# Side-chain requirements of a minibinder against an anti-sigma factor

The binder covered a largely helical surface of the anti-sigma factor, bordered by loops and a little strand. Aliphatic side chains and methionine were interspersed there with glutamine, lysine and arginine.

Target sequence: MAVKKRPFNMSETEFDLYAAKHLVWKAENAKKRGIEFSLTHTGMKNLLGAKRCYYTGIPLTKSTGKEAELQLSDFTIDRIDGSKGYVKGNVVACCHAANQMKGQLESLGVVGLKAGRAIFDKAIKRIEGNK

Starting binder, 66 residues: MSNQELLVLVLIAVEAVKAVFKYAKKKGKKITSEILDKILELTFERLGKSKEEIVEEVLEELKEIL

Computed backbone of the complex, before any changes:
């Protein structure tokens, strides 16, 4: 099976064009910022088709419309190592909240990321234990 | 509690961690696992208040411990 999934209720052709548009837009933004970019069209399609956040496992959503605010579960593209580019092995689909949390804690270094992991784990434990 | 509510809680706690790290660094103190537990506890107790109120109150409580 060459085609696994087509998110957003699109035909195969529509999704191909949508992914190509996203790829070009992301590549242009990366060039503008001096960020290395080697994602392929297939790589972009795989990211766009992801169902769950790489970091949290929470189902990804997509906010659309002129008045849609970005939701915490909304799909975004993240560079695992922010000092590297959009290159093979460094790019994942994640939720907006995970992207925000990672960005805020990276400013504190590795200790900050470890703290974030611990807080997230403890928050889940508290909520699950609150049945 | 929904996934959305969990993410909101975690994001507020992350902001509180940043504030406490700034204070601890100024005082030459280390942030321990116990302090992280306390940040989460204090944050959870204050659900319903604004993010800014929660972060400020959590920081003030932790200043007494650090």
């Amino acid at each position: 099976m060459a085609v696994k999934k087509r998110p957003f209720n699109m035909s195969e052709t529509e999704f191909d064009l949508y992914a190509a548009k996203h790829l070009v837009w992301k590549a242009e933004n990366a060039k503008k910022r001096g960020i290395e970019f080697s994602l392929t069209h297939t790589g972009m399609k795989n990211l766009l088709g992801a169902k769950r956040c790489y970091y949290t496992g929470i189902p990804l959503t997509k906010s659309t419309g002129k008045e849609a605010e970005l939701q915490l579960s909304d799909f975004t593209i993240d560079r695992i190592d922010g000092s590297k580019g959009y290159v093979k092995g460094n790019v994942v689909a994640c939720c907006h909240a995970a992207n925000q949390m990672k960005g805020q804690l990276e400013s504190l270094g590795v200790v900050g990321l470890k703290a974030g992991r611990a807080i997230f784990d403890k928050a889940i434990k508290r909520i699950e234990g609150n049945k | 509690m929904s996934n959305q509510e969990l993410l909101v809680l975690v994001l507020i706690a992350v902001e509180a961690v940043k504030a406490v790290f700034k204070y601890a660094k100024k005082k030459g103190k280390k942030i321990t696992s116990e302090i992280l537990d306390k940040i989460l506890e204090l944050t959870f107790e204050r659900l319903g208040k604004s993010k800014e109120e929660i972060v400020e109150e959590v920081l003030e409580e932790l200043k007494e411990i650090l």

All structures and binding effects described here were computed rather than measured. Each mutant was made from, and compared with, the best design so far, termed the reference. Mutations always refer to binder residues.

## Q4->I

The prediction for Q4->I, in the first helix, was reduced binding. Neither the starting design nor the mutant could be placed reliably on the target, so contacts offered no explanation.

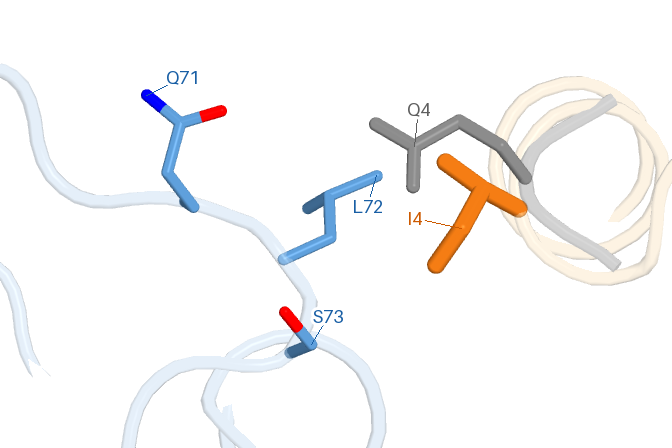
Q4->I near target Q71, L72 and S73, with the old side chain gray, the new one orange and target residues blue. Here and below, any dashes link polar atoms that lie close in one sampled model; the text goes by what most predictions agree on, which may be fewer bonds.

## L36->Y

Predicted affinity went down for L36->Y, in the second helix. This mutant also lacked a dependable pose to interpret, and the starting design remained the reference.

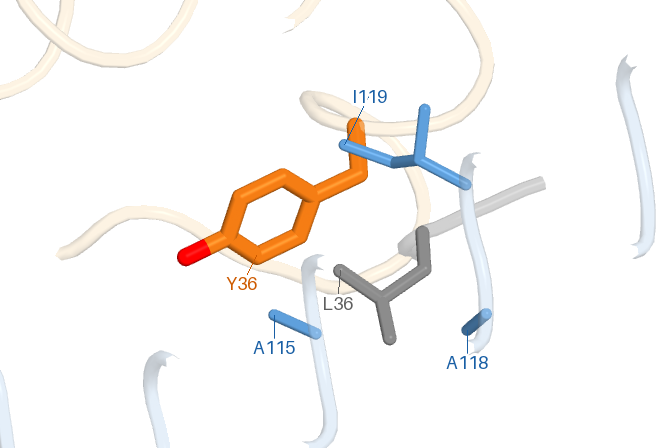
L36->Y beside target A115, A118 and I119.

## F21->H

Compared with the reference, F21->H produced tighter predicted binding. The binder now adopted a defined pose, with H21 of the first helix resting against target L108 and V111. Histidine kept a flat ring while adding polarity, which may have suited the edge of a hydrophobic patch. The mutation was carried forward.

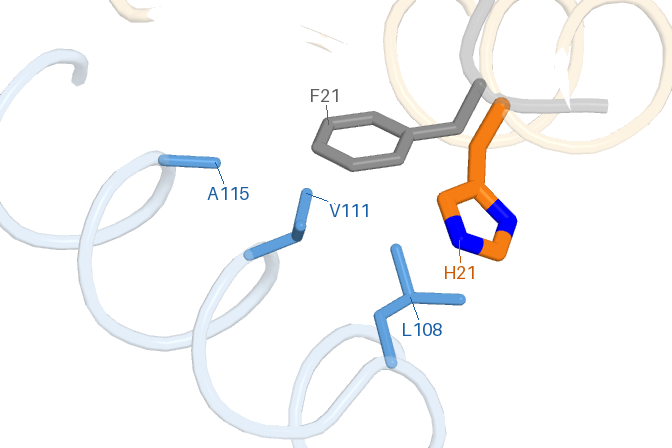
F21->H with target L108, V111 and A115.

## K18->Y

Modelled binding dropped sharply with K18->Y. The lysine, in the first helix, had only grazed target Q104 and L108, yet the mutant lost its reliable placement. A rigid aromatic ring may have been harder to accommodate than a flexible chain.

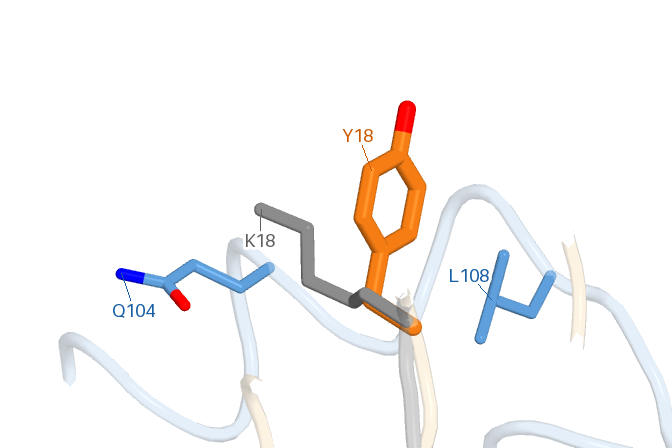
K18->Y, overlaid on the earlier design's pose, with target Q104 and L108.

## L7->F

L7->F was a large setback for predicted binding. Leucine had nestled from the first helix among target I58, L72, S73, C95 and A97, where loops, strand and helix met. The mutant had no convincing pose, suggesting that this recess could not accept the larger ring.

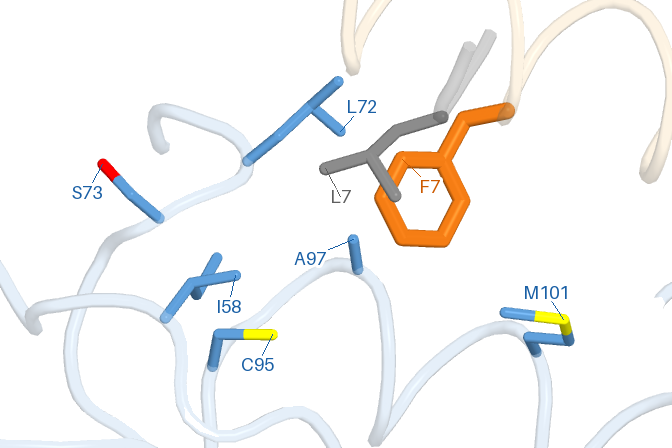
L7->F among target I58, L72, S73, C95, A97 and M101.

## A13->G

With A13->G in place, the binder was expected to bind far worse. Alanine had lain against target I119, whereas the mutant's placement was uncertain. Glycine removed the contacting methyl group and may also have destabilized the first helix.

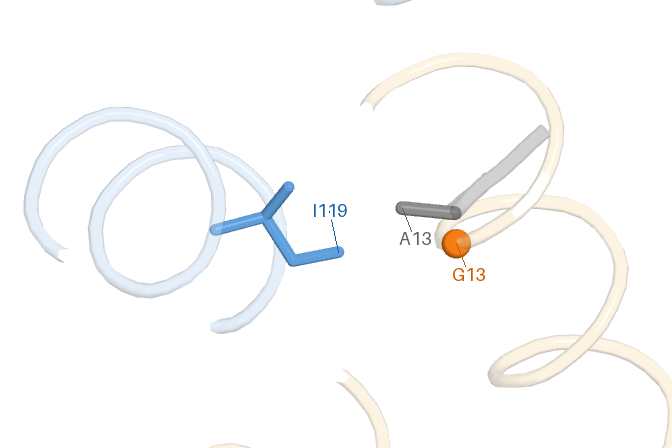
A13->G opposite target I119.

## K18->V

K18->V was predicted to reduce binding. Lysine's glancing contact with target Q104 and L108 gave way to an unresolved pose. Valine's β-branched side chain is poorly suited to helices, which may have contributed. The F21->H mutant remained the reference.

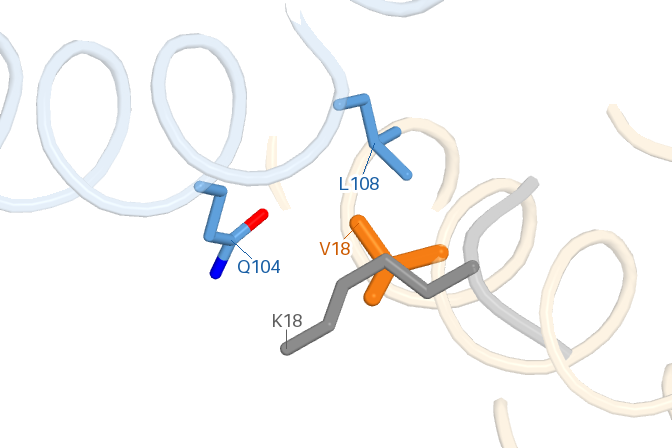
K18->V near target Q104 and L108.

## S33->E

Computed affinity went up for S33->E. Serine, in the second helix, had made no lasting target contact. Glutamate lay against target K114 and formed salt bridges with K114 and R117, so its reach and negative charge probably complemented this basic patch. The mutant became the reference.

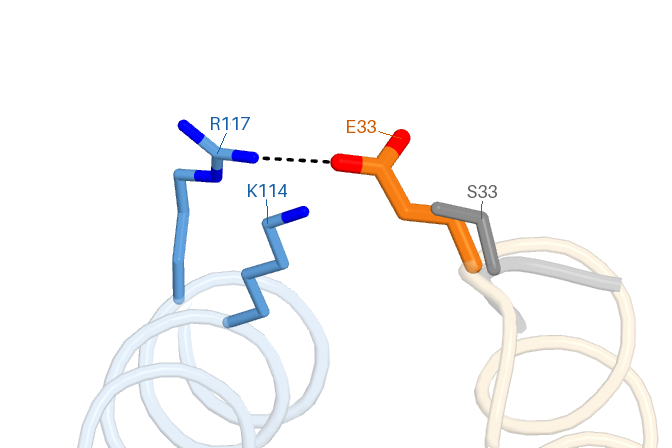
S33->E with target K114 and R117.

## V10->L

Relative to the reference, V10->L gave much tighter modelled binding. Valine, in the first helix, had contacted target I119, while leucine also reached M101 and A123. The longer side chain plausibly filled hydrophobic space between the target's helices.

The gain came despite losses elsewhere: binder M1 gave up a backbone hydrogen bond to target N130, binder L6 left target A123, and binder L11 left target Q100. L10 joined H21 and E33 in the reference.

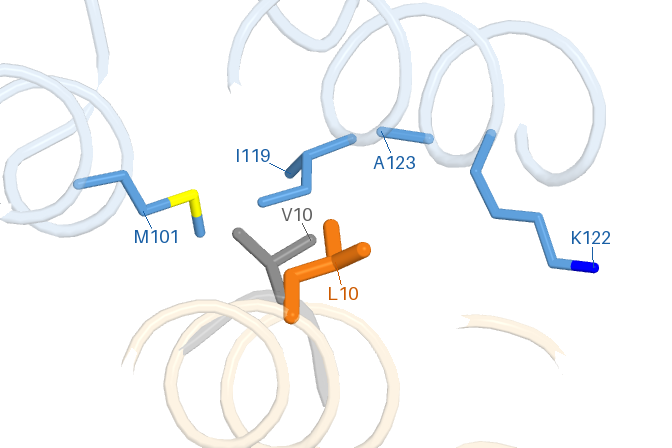
V10->L among target M101, I119, K122 and A123.

## L7->W

Predicted binding fell steeply with L7->W. Leucine had fitted against target I58, L72, S73 and A97, but tryptophan left the binder without a trustworthy pose. As with phenylalanine, the recess appeared too confined for an aromatic side chain.

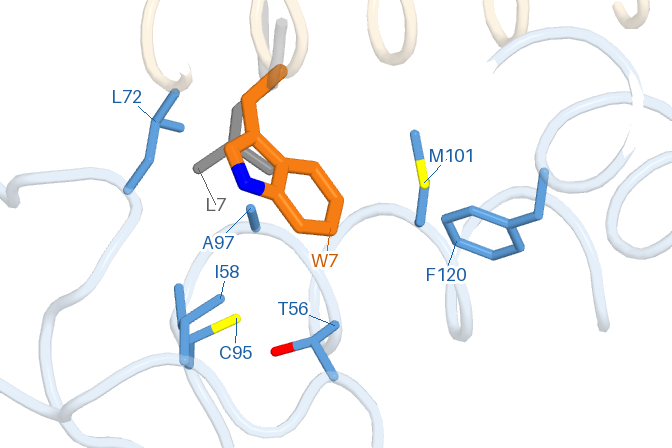
L7->W with target T56, I58, L72, C95, A97, M101 and F120.

## K18->L

K18->L was a neutral change for predicted binding and was not retained. Leucine settled against target L108, which lysine had merely brushed, and binder L11 regained target Q100. Its tolerance may have reflected a better fit to the helix than tyrosine or valine offered, although those were tested before E33 and L10 were present.

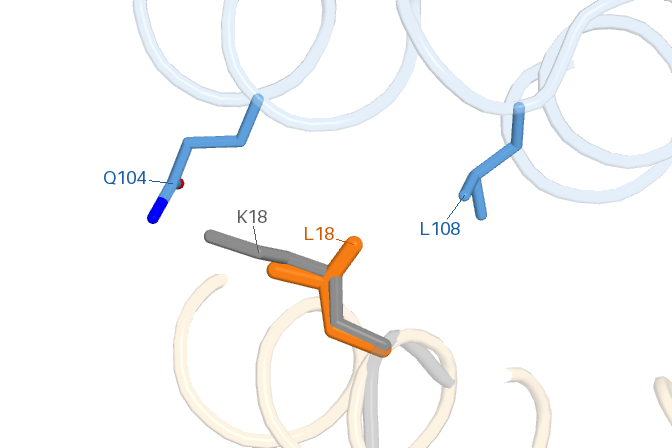
K18->L beside target Q104 and L108.

## Y23->F

Carrying Y23->F, the binder was expected to bind about as well as before. Neither ring at this first-helix position engaged the target consistently, so the hydroxyl apparently mattered little to the interface. Tyrosine was kept.

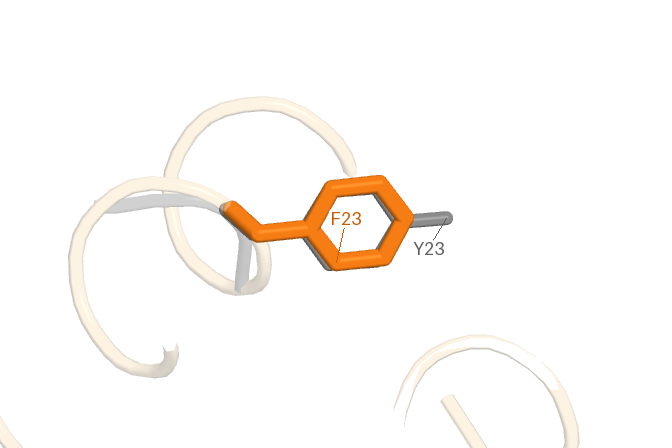
Y23->F, with no target residue close enough to be drawn.

## L11->M

The prediction for L11->M was essentially unchanged binding. Leucine, in the first helix, had contacted target L72 and M101, and methionine extended this to A97 and Q100. The wider contact brought no evident advantage, and the reference stood.

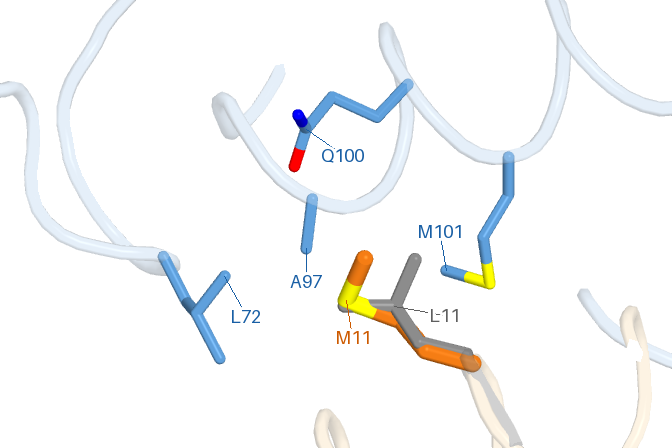
L11->M among target L72, A97, Q100 and M101.

## L10->P

Predicted affinity went far down for L10->P. Leucine had bridged target M101, I119 and A123, whereas the mutant could not be positioned with confidence. Proline lacks both leucine's reach and a backbone amide hydrogen, so it probably emptied the site and distorted the first helix.

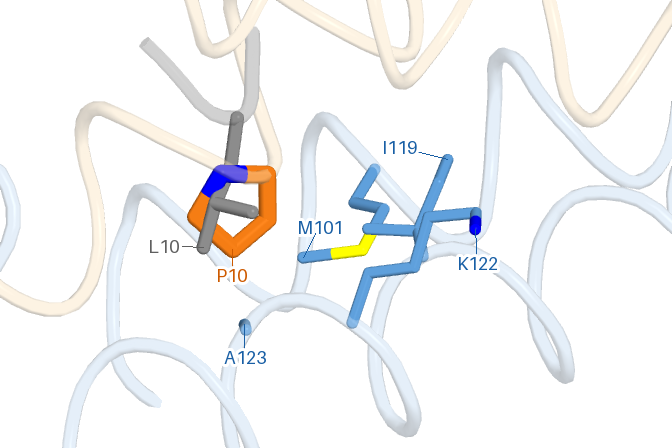
L10->P near target M101, I119, K122 and A123.

## V14->A

Against the reference, V14->A produced looser computed binding. Valine, in the first helix, had touched target M101, Q104 and L105, of which alanine kept only L105. Binder L10 also lost target M101, and binder I31 lost target V111.

Meanwhile, binder L6 shifted from target R126 to A123, and binder L11 and A13 picked up target Q100 and I119, respectively. These adjustments apparently did not make up for the missing hydrophobic bulk, and valine was retained.

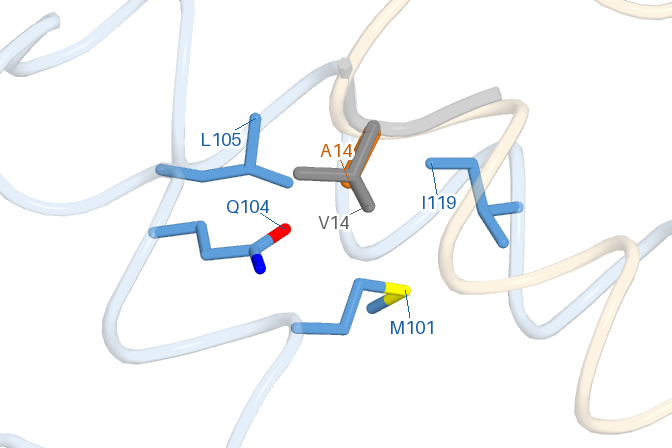
V14->A with target M101, Q104, L105 and I119.

## L11->Q

Modelled binding stayed about level with L11->Q. Glutamine preserved leucine's contacts with target L72 and M101 and added a hydrogen bond to Q100. Together with the methionine result, this suggested a tolerant, perhaps partly exposed position, where a new hydrogen bond would largely replace one to water. The reference was unchanged.

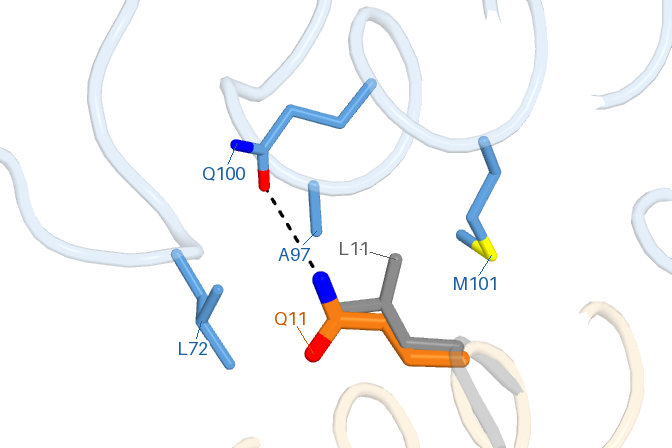
L11->Q beside target L72, A97, Q100 and M101.

## The binder on its target

The best design combined F21->H, S33->E and V10->L. It had a confidently modelled interface and was predicted to bind far better than the starting design.

Final binder: MSNQELLVLLLIAVEAVKAVHKYAKKKGKKITEEILDKILELTFERLGKSKEEIVEEVLEELKEIL

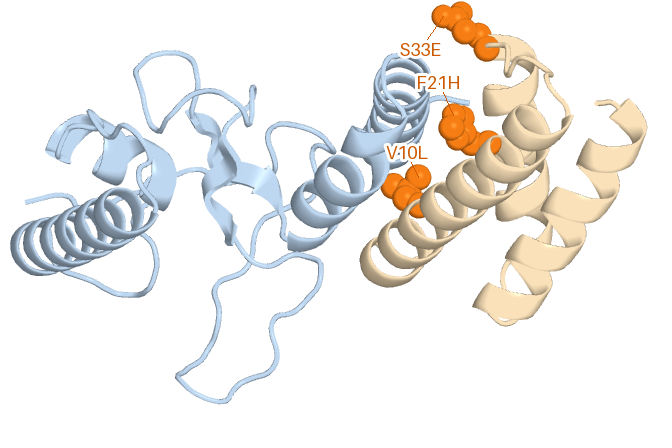
The whole final complex, with the target pale blue, the binder pale orange and side chains that differ from the start as orange spheres.

The predictions favored an aliphatic face on the binder's first helix, sized to the target's surface. Leucine at position 7 suited the recess by target I58 and L72, leucine at 10 spanned M101, I119 and A123, and valine at 14 met M101, Q104 and L105. Histidine was preferred to phenylalanine at 21, beside target L108 and V111. Binder positions 11 and 23 tolerated the mutations tried without benefiting.

On the second helix, the predictions favored an acidic side chain at 33, which in the final design lay against target K114 and paired with R117. Leucine was preferred to tyrosine at 36, by target K114 and A115. Binder L40 and F44 continued the interface along target A118, I119, K122 and R126, but were never varied.

The changes to avoid, as predicted, were aromatic rings at binder position 7, tyrosine or valine at 18, shortening to alanine at 14, and the helix-weakening residues proline at 10 and glycine at 13.